The binder covered a largely hydrophobic patch on an RNA-binding protein from Methanosarcina, where an exposed helix lies beside beta strands and polar and charged side chains line the rim.

Target sequence: MPIETYLIKVAETATALQVQGILKAVLGSGGRIEMVAGRTIIASLDSSSAEIVRKTQGVALAGGINFRGRKVPKIVKKVSDEKQAGS

The starting binder was a 123-residue nanobody (VHH): DVQLVESGGGLVQAGGSLRLSCAASGFTTSDRLMYWGRQAPGKGREWVSGIFIDQGDTYYASSVKGRFTISRDNAKNTLYLQMNNLKPEDTALYYCATIAIDSGGGVTILEYWGQGTQVTVSS

All structures and binding outcomes here came from computational prediction, and none was measured. Numbering is sequential along each chain and follows no antibody scheme.

At the start, the binder's L33, W47, F52 and Y59 gathered around target L27 on the helix, and binder Q55 and D57 made polar contacts with target K24. In CDR3, I99, I101 and I109 covered hydrophobic residues on the helix and strands. Each candidate was compared with the parent sequence, meaning the best design up to that point.

The first candidate carried D31->R in CDR1, where the aspartate only grazed target Q20. The change was predicted to be beneficial and was kept. The arginine lay against target A16 and L17, and binder Q55 gained a hydrogen bond to target Q20. Its long aliphatic stem probably reached a nonpolar part of the helix that the short aspartate could not cover.

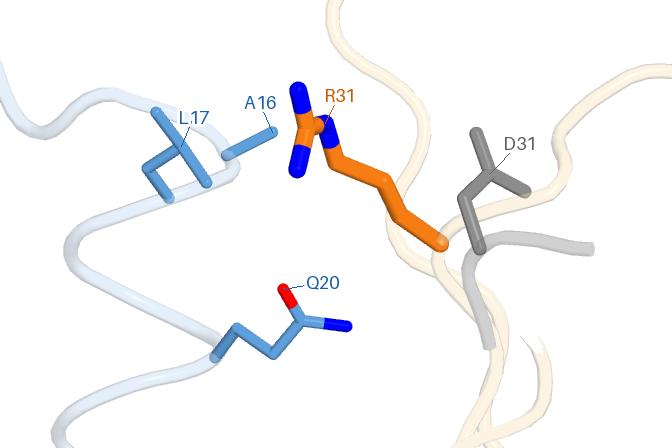
D31->R near target A16, L17 and Q20, with the old binder laid onto the new pose, the old side chain gray, the new one orange and target residues blue. Throughout, dashed lines are the polar contacts of just the one model drawn; the text goes by what most predictions agree on, which may be fewer bonds.

Next came E111->R in CDR3, replacing a glutamate that rested on target V36. This was expected to enhance affinity, and it joined the parent sequence. In a shifted pose, R111 formed a salt bridge with target E82 and a hydrogen bond to the backbone of target E34, while the binder's N-terminus met target A85 and G86. A positive charge likely suited this acidic neighborhood better than a negative one.

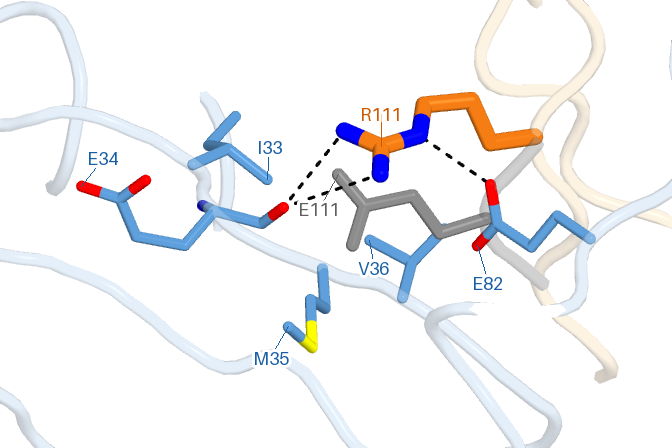
E111->R with target I33, E34, M35, V36 and E82.

R111->Y then exchanged that arginine, with its links to target E34 and E82, for an aromatic ring. The prediction was strongly deleterious. Tyrosine lay along target E34, M35 and V36, but the pose moved and the salt bridge, backbone hydrogen bond and N-terminal contacts disappeared. Packing on the strand apparently could not replace the polar interactions.

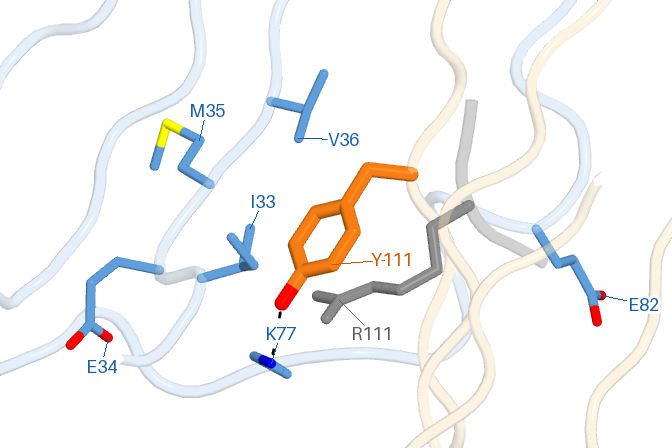
R111->Y beside target I33 to V36, K77 and E82.

I109->P + R111->P altered that arginine along with an isoleucine that sat against target V19, V36 and I41 and made a backbone hydrogen bond with target G38. The pair was expected to reduce affinity greatly. The pose shifted, P109 retained only target V19 and V36, and P111 hardly reached the target. Proline lacks an amide hydrogen and restricts the backbone, which could explain the lost pairing, though the two effects were not separated.

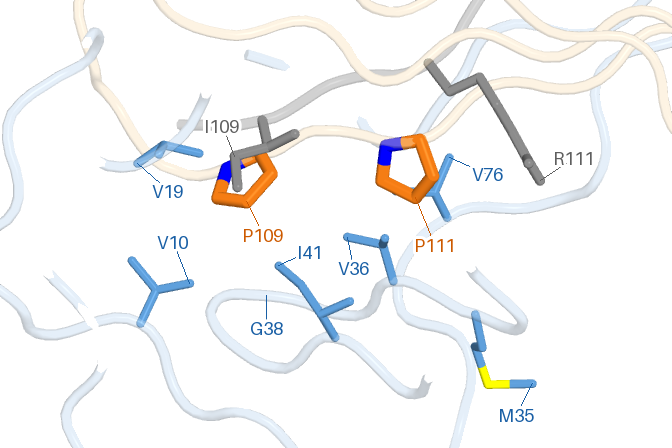
I109->P + R111->P among target residues including V19, V36, G38 and I41.

In V107->F + R111->S, the binder's valine had touched target V19 and R39, and its arginine target E34 and E82. This combination was predicted to be highly deleterious. With the pose displaced, F107 contacted target V10, A14 and V19, while S111 merely brushed target V36. Losing the arginine may have been enough, so the phenylalanine could not be judged on its own.

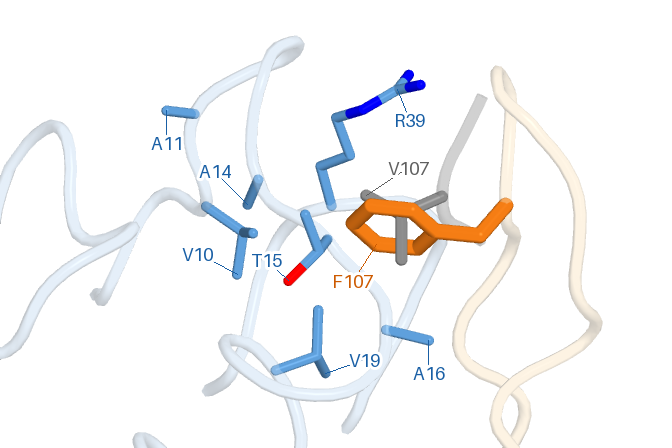
V107->F with target V10, A14, V19, R39 and their neighbors.

S30->N changed a CDR1 serine that had no lasting contact with the target. It was predicted to be neutral, and the parent sequence stayed as it was. Asparagine found no steady partner either. The binder's N-terminal contacts with target A85 and G86 vanished at no evident cost, suggesting that they contributed little.

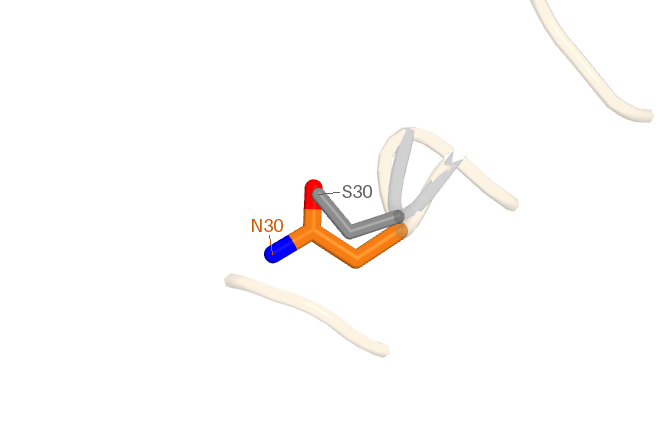
S30->N, with the old binder laid onto the new pose and no target residue near enough to draw.

L110->Y replaced a CDR3 leucine that only skimmed target V36. Expected affinity was essentially unchanged, and the tyrosine was not kept. It made the same marginal contact, so the ring seemed to have little to pack against.

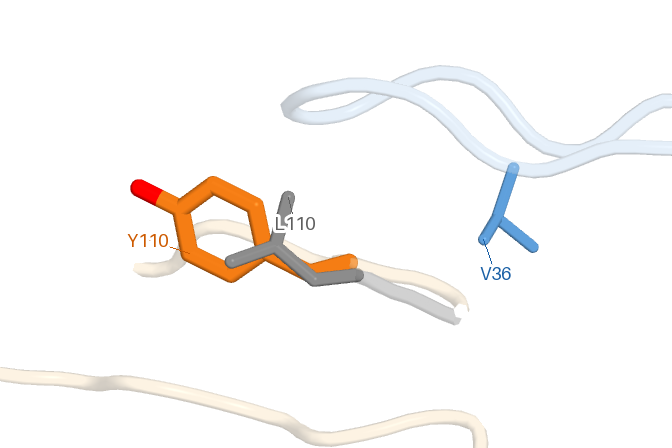
L110->Y next to target V36.

S30->N + L110->S revisited both peripheral positions, the serine without a partner and the leucine at the edge of target V36. Together they were predicted to be beneficial, and both entered the parent sequence. N30 still had no stable contact and S110 still only grazed target V36, so their contacts did not explain the gain. A small polar residue may suit an exposed position 110, but L110->S was never tried alone.

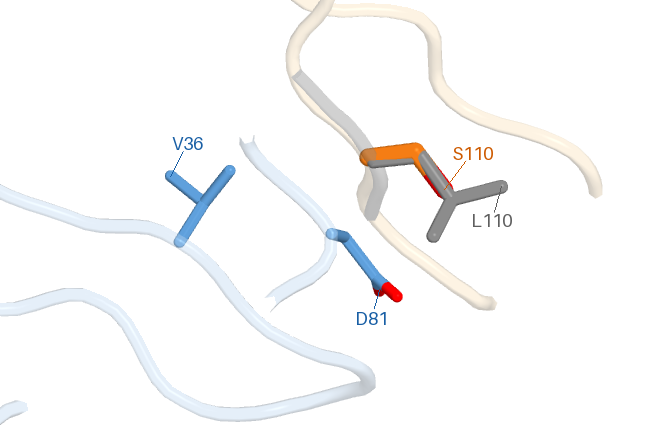
L110->S with target V36 and D81.

I101->F + V107->Y enlarged two CDR3 residues: the isoleucine had covered target A16, V19 and Q20, and the valine target V19 and R39. A large reduction in affinity was predicted. F101 added target L23, Y107 kept only target V19, and binder D54 and Q55 lost their hydrogen bonds to target Q20. One or both rings may have crowded the helix and disturbed the polar contacts nearby.

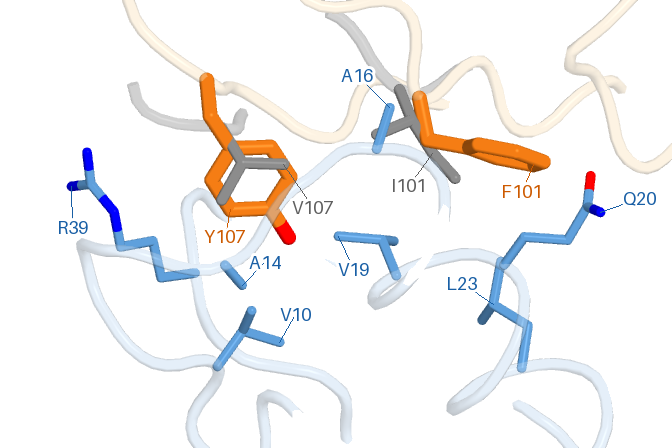
I101->F + V107->Y near target residues including A16, V19, Q20, L23 and R39.

R31->D + R111->L removed two binder arginines. In the parent sequence, R31 touched target A16 and hydrogen-bonded to target Q20, while R111 paired with target E82 and bonded to the backbone of target I33, E34 and K83. The candidate was expected to reduce affinity. D31 still reached target A16 and Q20, but L111 made only glancing contact with the strand, which pointed to position 111 as the likelier cause.

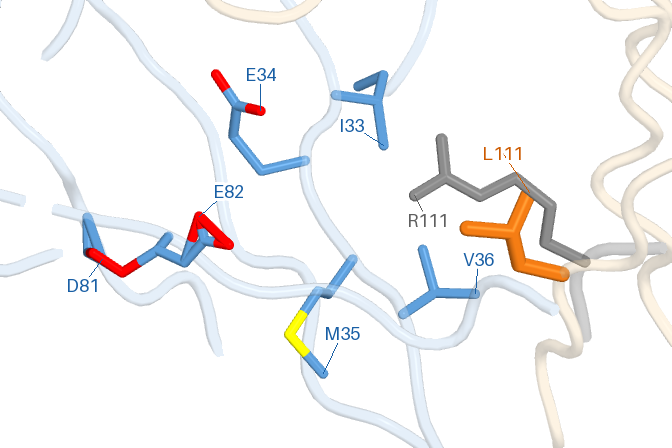
R111->L with target I33 to V36, D81 and E82.

R111->L by itself removed the same salt-bridging arginine while leaving binder R31 in place. It too was predicted to be deleterious. Leucine scarcely met target M35 and V36, and its side chain offered neither charge nor hydrogen bonds. As with tyrosine, the likely problem was the loss of arginine's polar interactions.

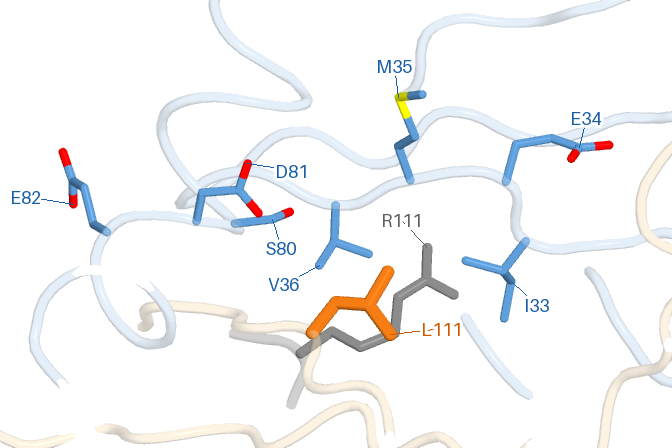
R111->L beside target I33 to V36 and S80 to E82.

F52->N took out a CDR2 ring that lay across target Q20, L23, K24 and L27. This change was expected to reduce affinity sharply. Asparagine held no steady contact, and binder Q55 also lost its hydrogen bond to target Q20. The ring probably both buried the helix face and helped seat its polar neighbors.

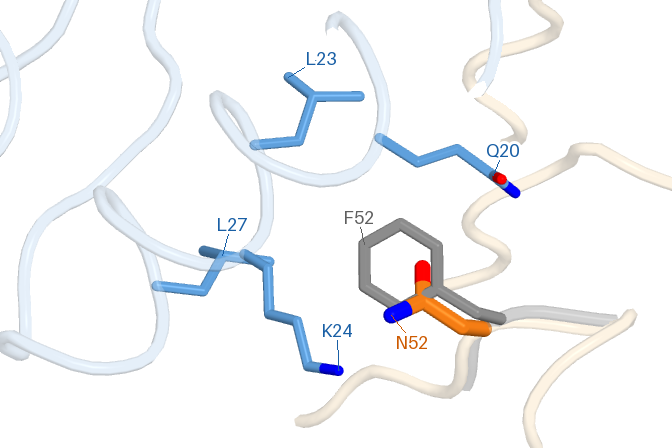
F52->N facing target Q20, L23, K24 and L27.

R32->L, in the binder's CDR1, replaced an arginine that only just reached target Q20. The predicted effect was deleterious. Leucine settled against target V19 and L23, but binder R31 lost its packing on target A16 and Q20. The new hydrophobic contact may have come at the price of rearranging the loop.

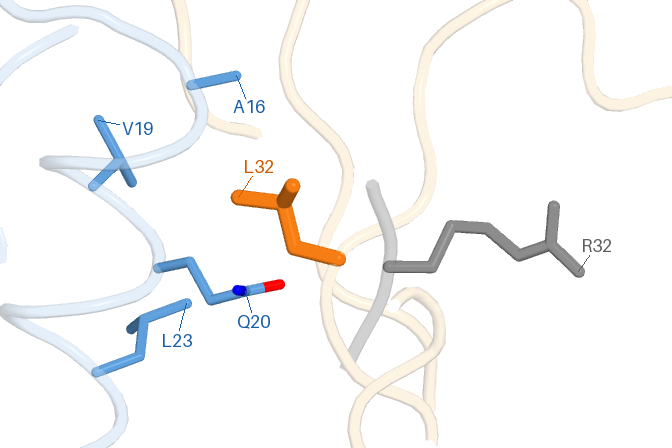
Binder R32->L with target A16, V19, Q20 and L23.

Q55->S + R111->L shortened a CDR2 glutamine that hydrogen-bonded to target Q20 and K24, and removed the arginine paired with target E82. Predicted affinity was greatly reduced. The pose shifted, leaving S55 in faint contact with target K24 and L111 with target M35 and V36. Since R111->L alone had cost less, the glutamine's hydrogen bonds probably mattered too.

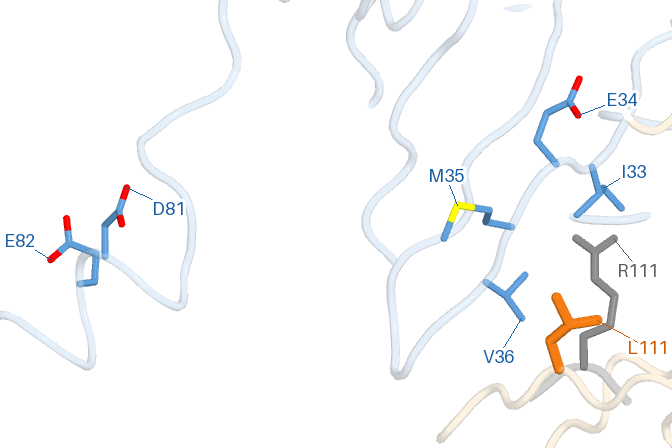
R111->L near target I33 to V36, D81 and E82.

I109->F put a ring in place of the CDR3 isoleucine nestled among target V19, V36, G38 and I41. It was predicted to be strongly deleterious. Yet phenylalanine kept the backbone hydrogen bond with target G38 and reached out to target V10, L23 and R39, while binder V107 lost its contact with target R39. The contacts alone did not explain so large a loss, though the ring may have been too bulky for the hollow.

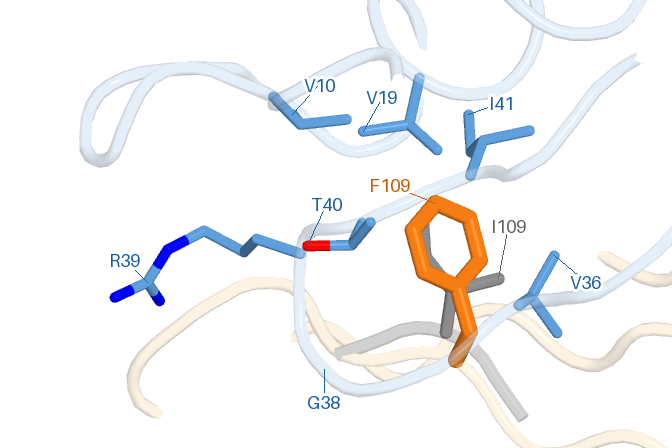
I109->F among target V10, V19, V36 and G38 to I41.

V107->E introduced a charge where the binder's valine leaned on target V19 and R39. Affinity was expected to fall steeply. Glutamate only skirted target A14, G38 and R39, forming no salt bridge, and binder I109 lost its packing against target G38. Despite the nearby arginine, this site seemed to call for nonpolar contact, and a carboxylate is costly to strip of water.

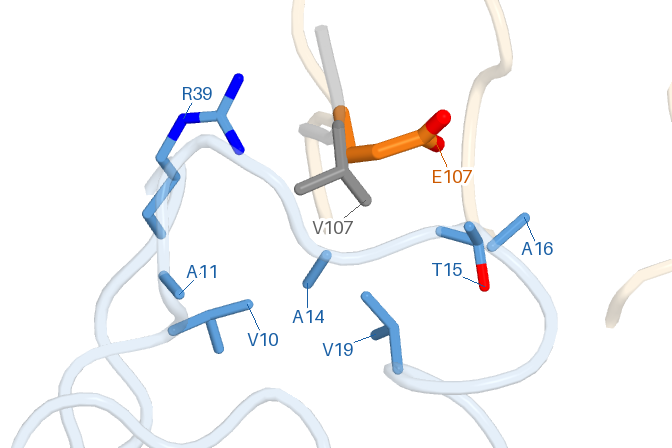
V107->E with target V10, A14, V19, R39 and surrounding residues.

The best design overall carried S30->N + D31->R + L110->S + E111->R. Together these changes were expected to enhance affinity greatly over the start, and the interface was predicted with confidence.

Its sequence: DVQLVESGGGLVQAGGSLRLSCAASGFTTNRRLMYWGRQAPGKGREWVSGIFIDQGDTYYASSVKGRFTISRDNAKNTLYLQMNNLKPEDTALYYCATIAIDSGGGVTISRYWGQGTQVTVSS

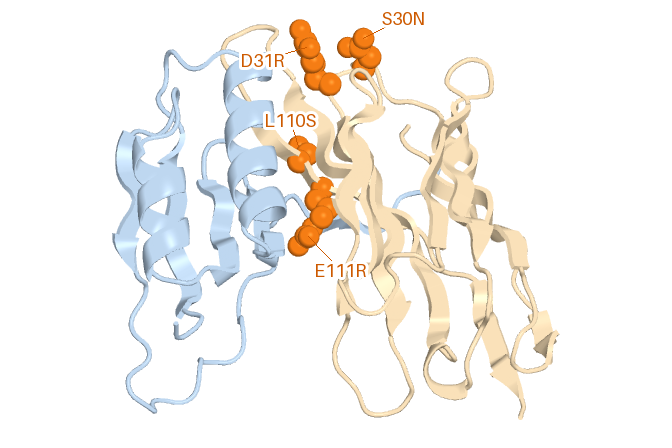
The whole final complex, with the target pale blue, the binder pale orange and side chains that differ from the start as orange spheres.

For this target, the predictions favored a binder with an aromatic F52 across the helix, supported by W47 and Y59 around target L27, and with branched aliphatic side chains at 101, 107 and 109 around target V19. Around that core, they favored binder R31, D54 and Q55 hydrogen-bonding to target Q20, binder D57 paired with target K24, and an arginine at 111 linking target E82 to the strand backbone. The peripheral binder positions 30 and 110 did best as asparagine and serine together. The predictions argued against replacing binder R111, putting a small polar residue at 52, an acid at 107 or a leucine at 32, and adding prolines or extra aromatic bulk to the contact face of CDR3, even when a larger side chain touched more of the target.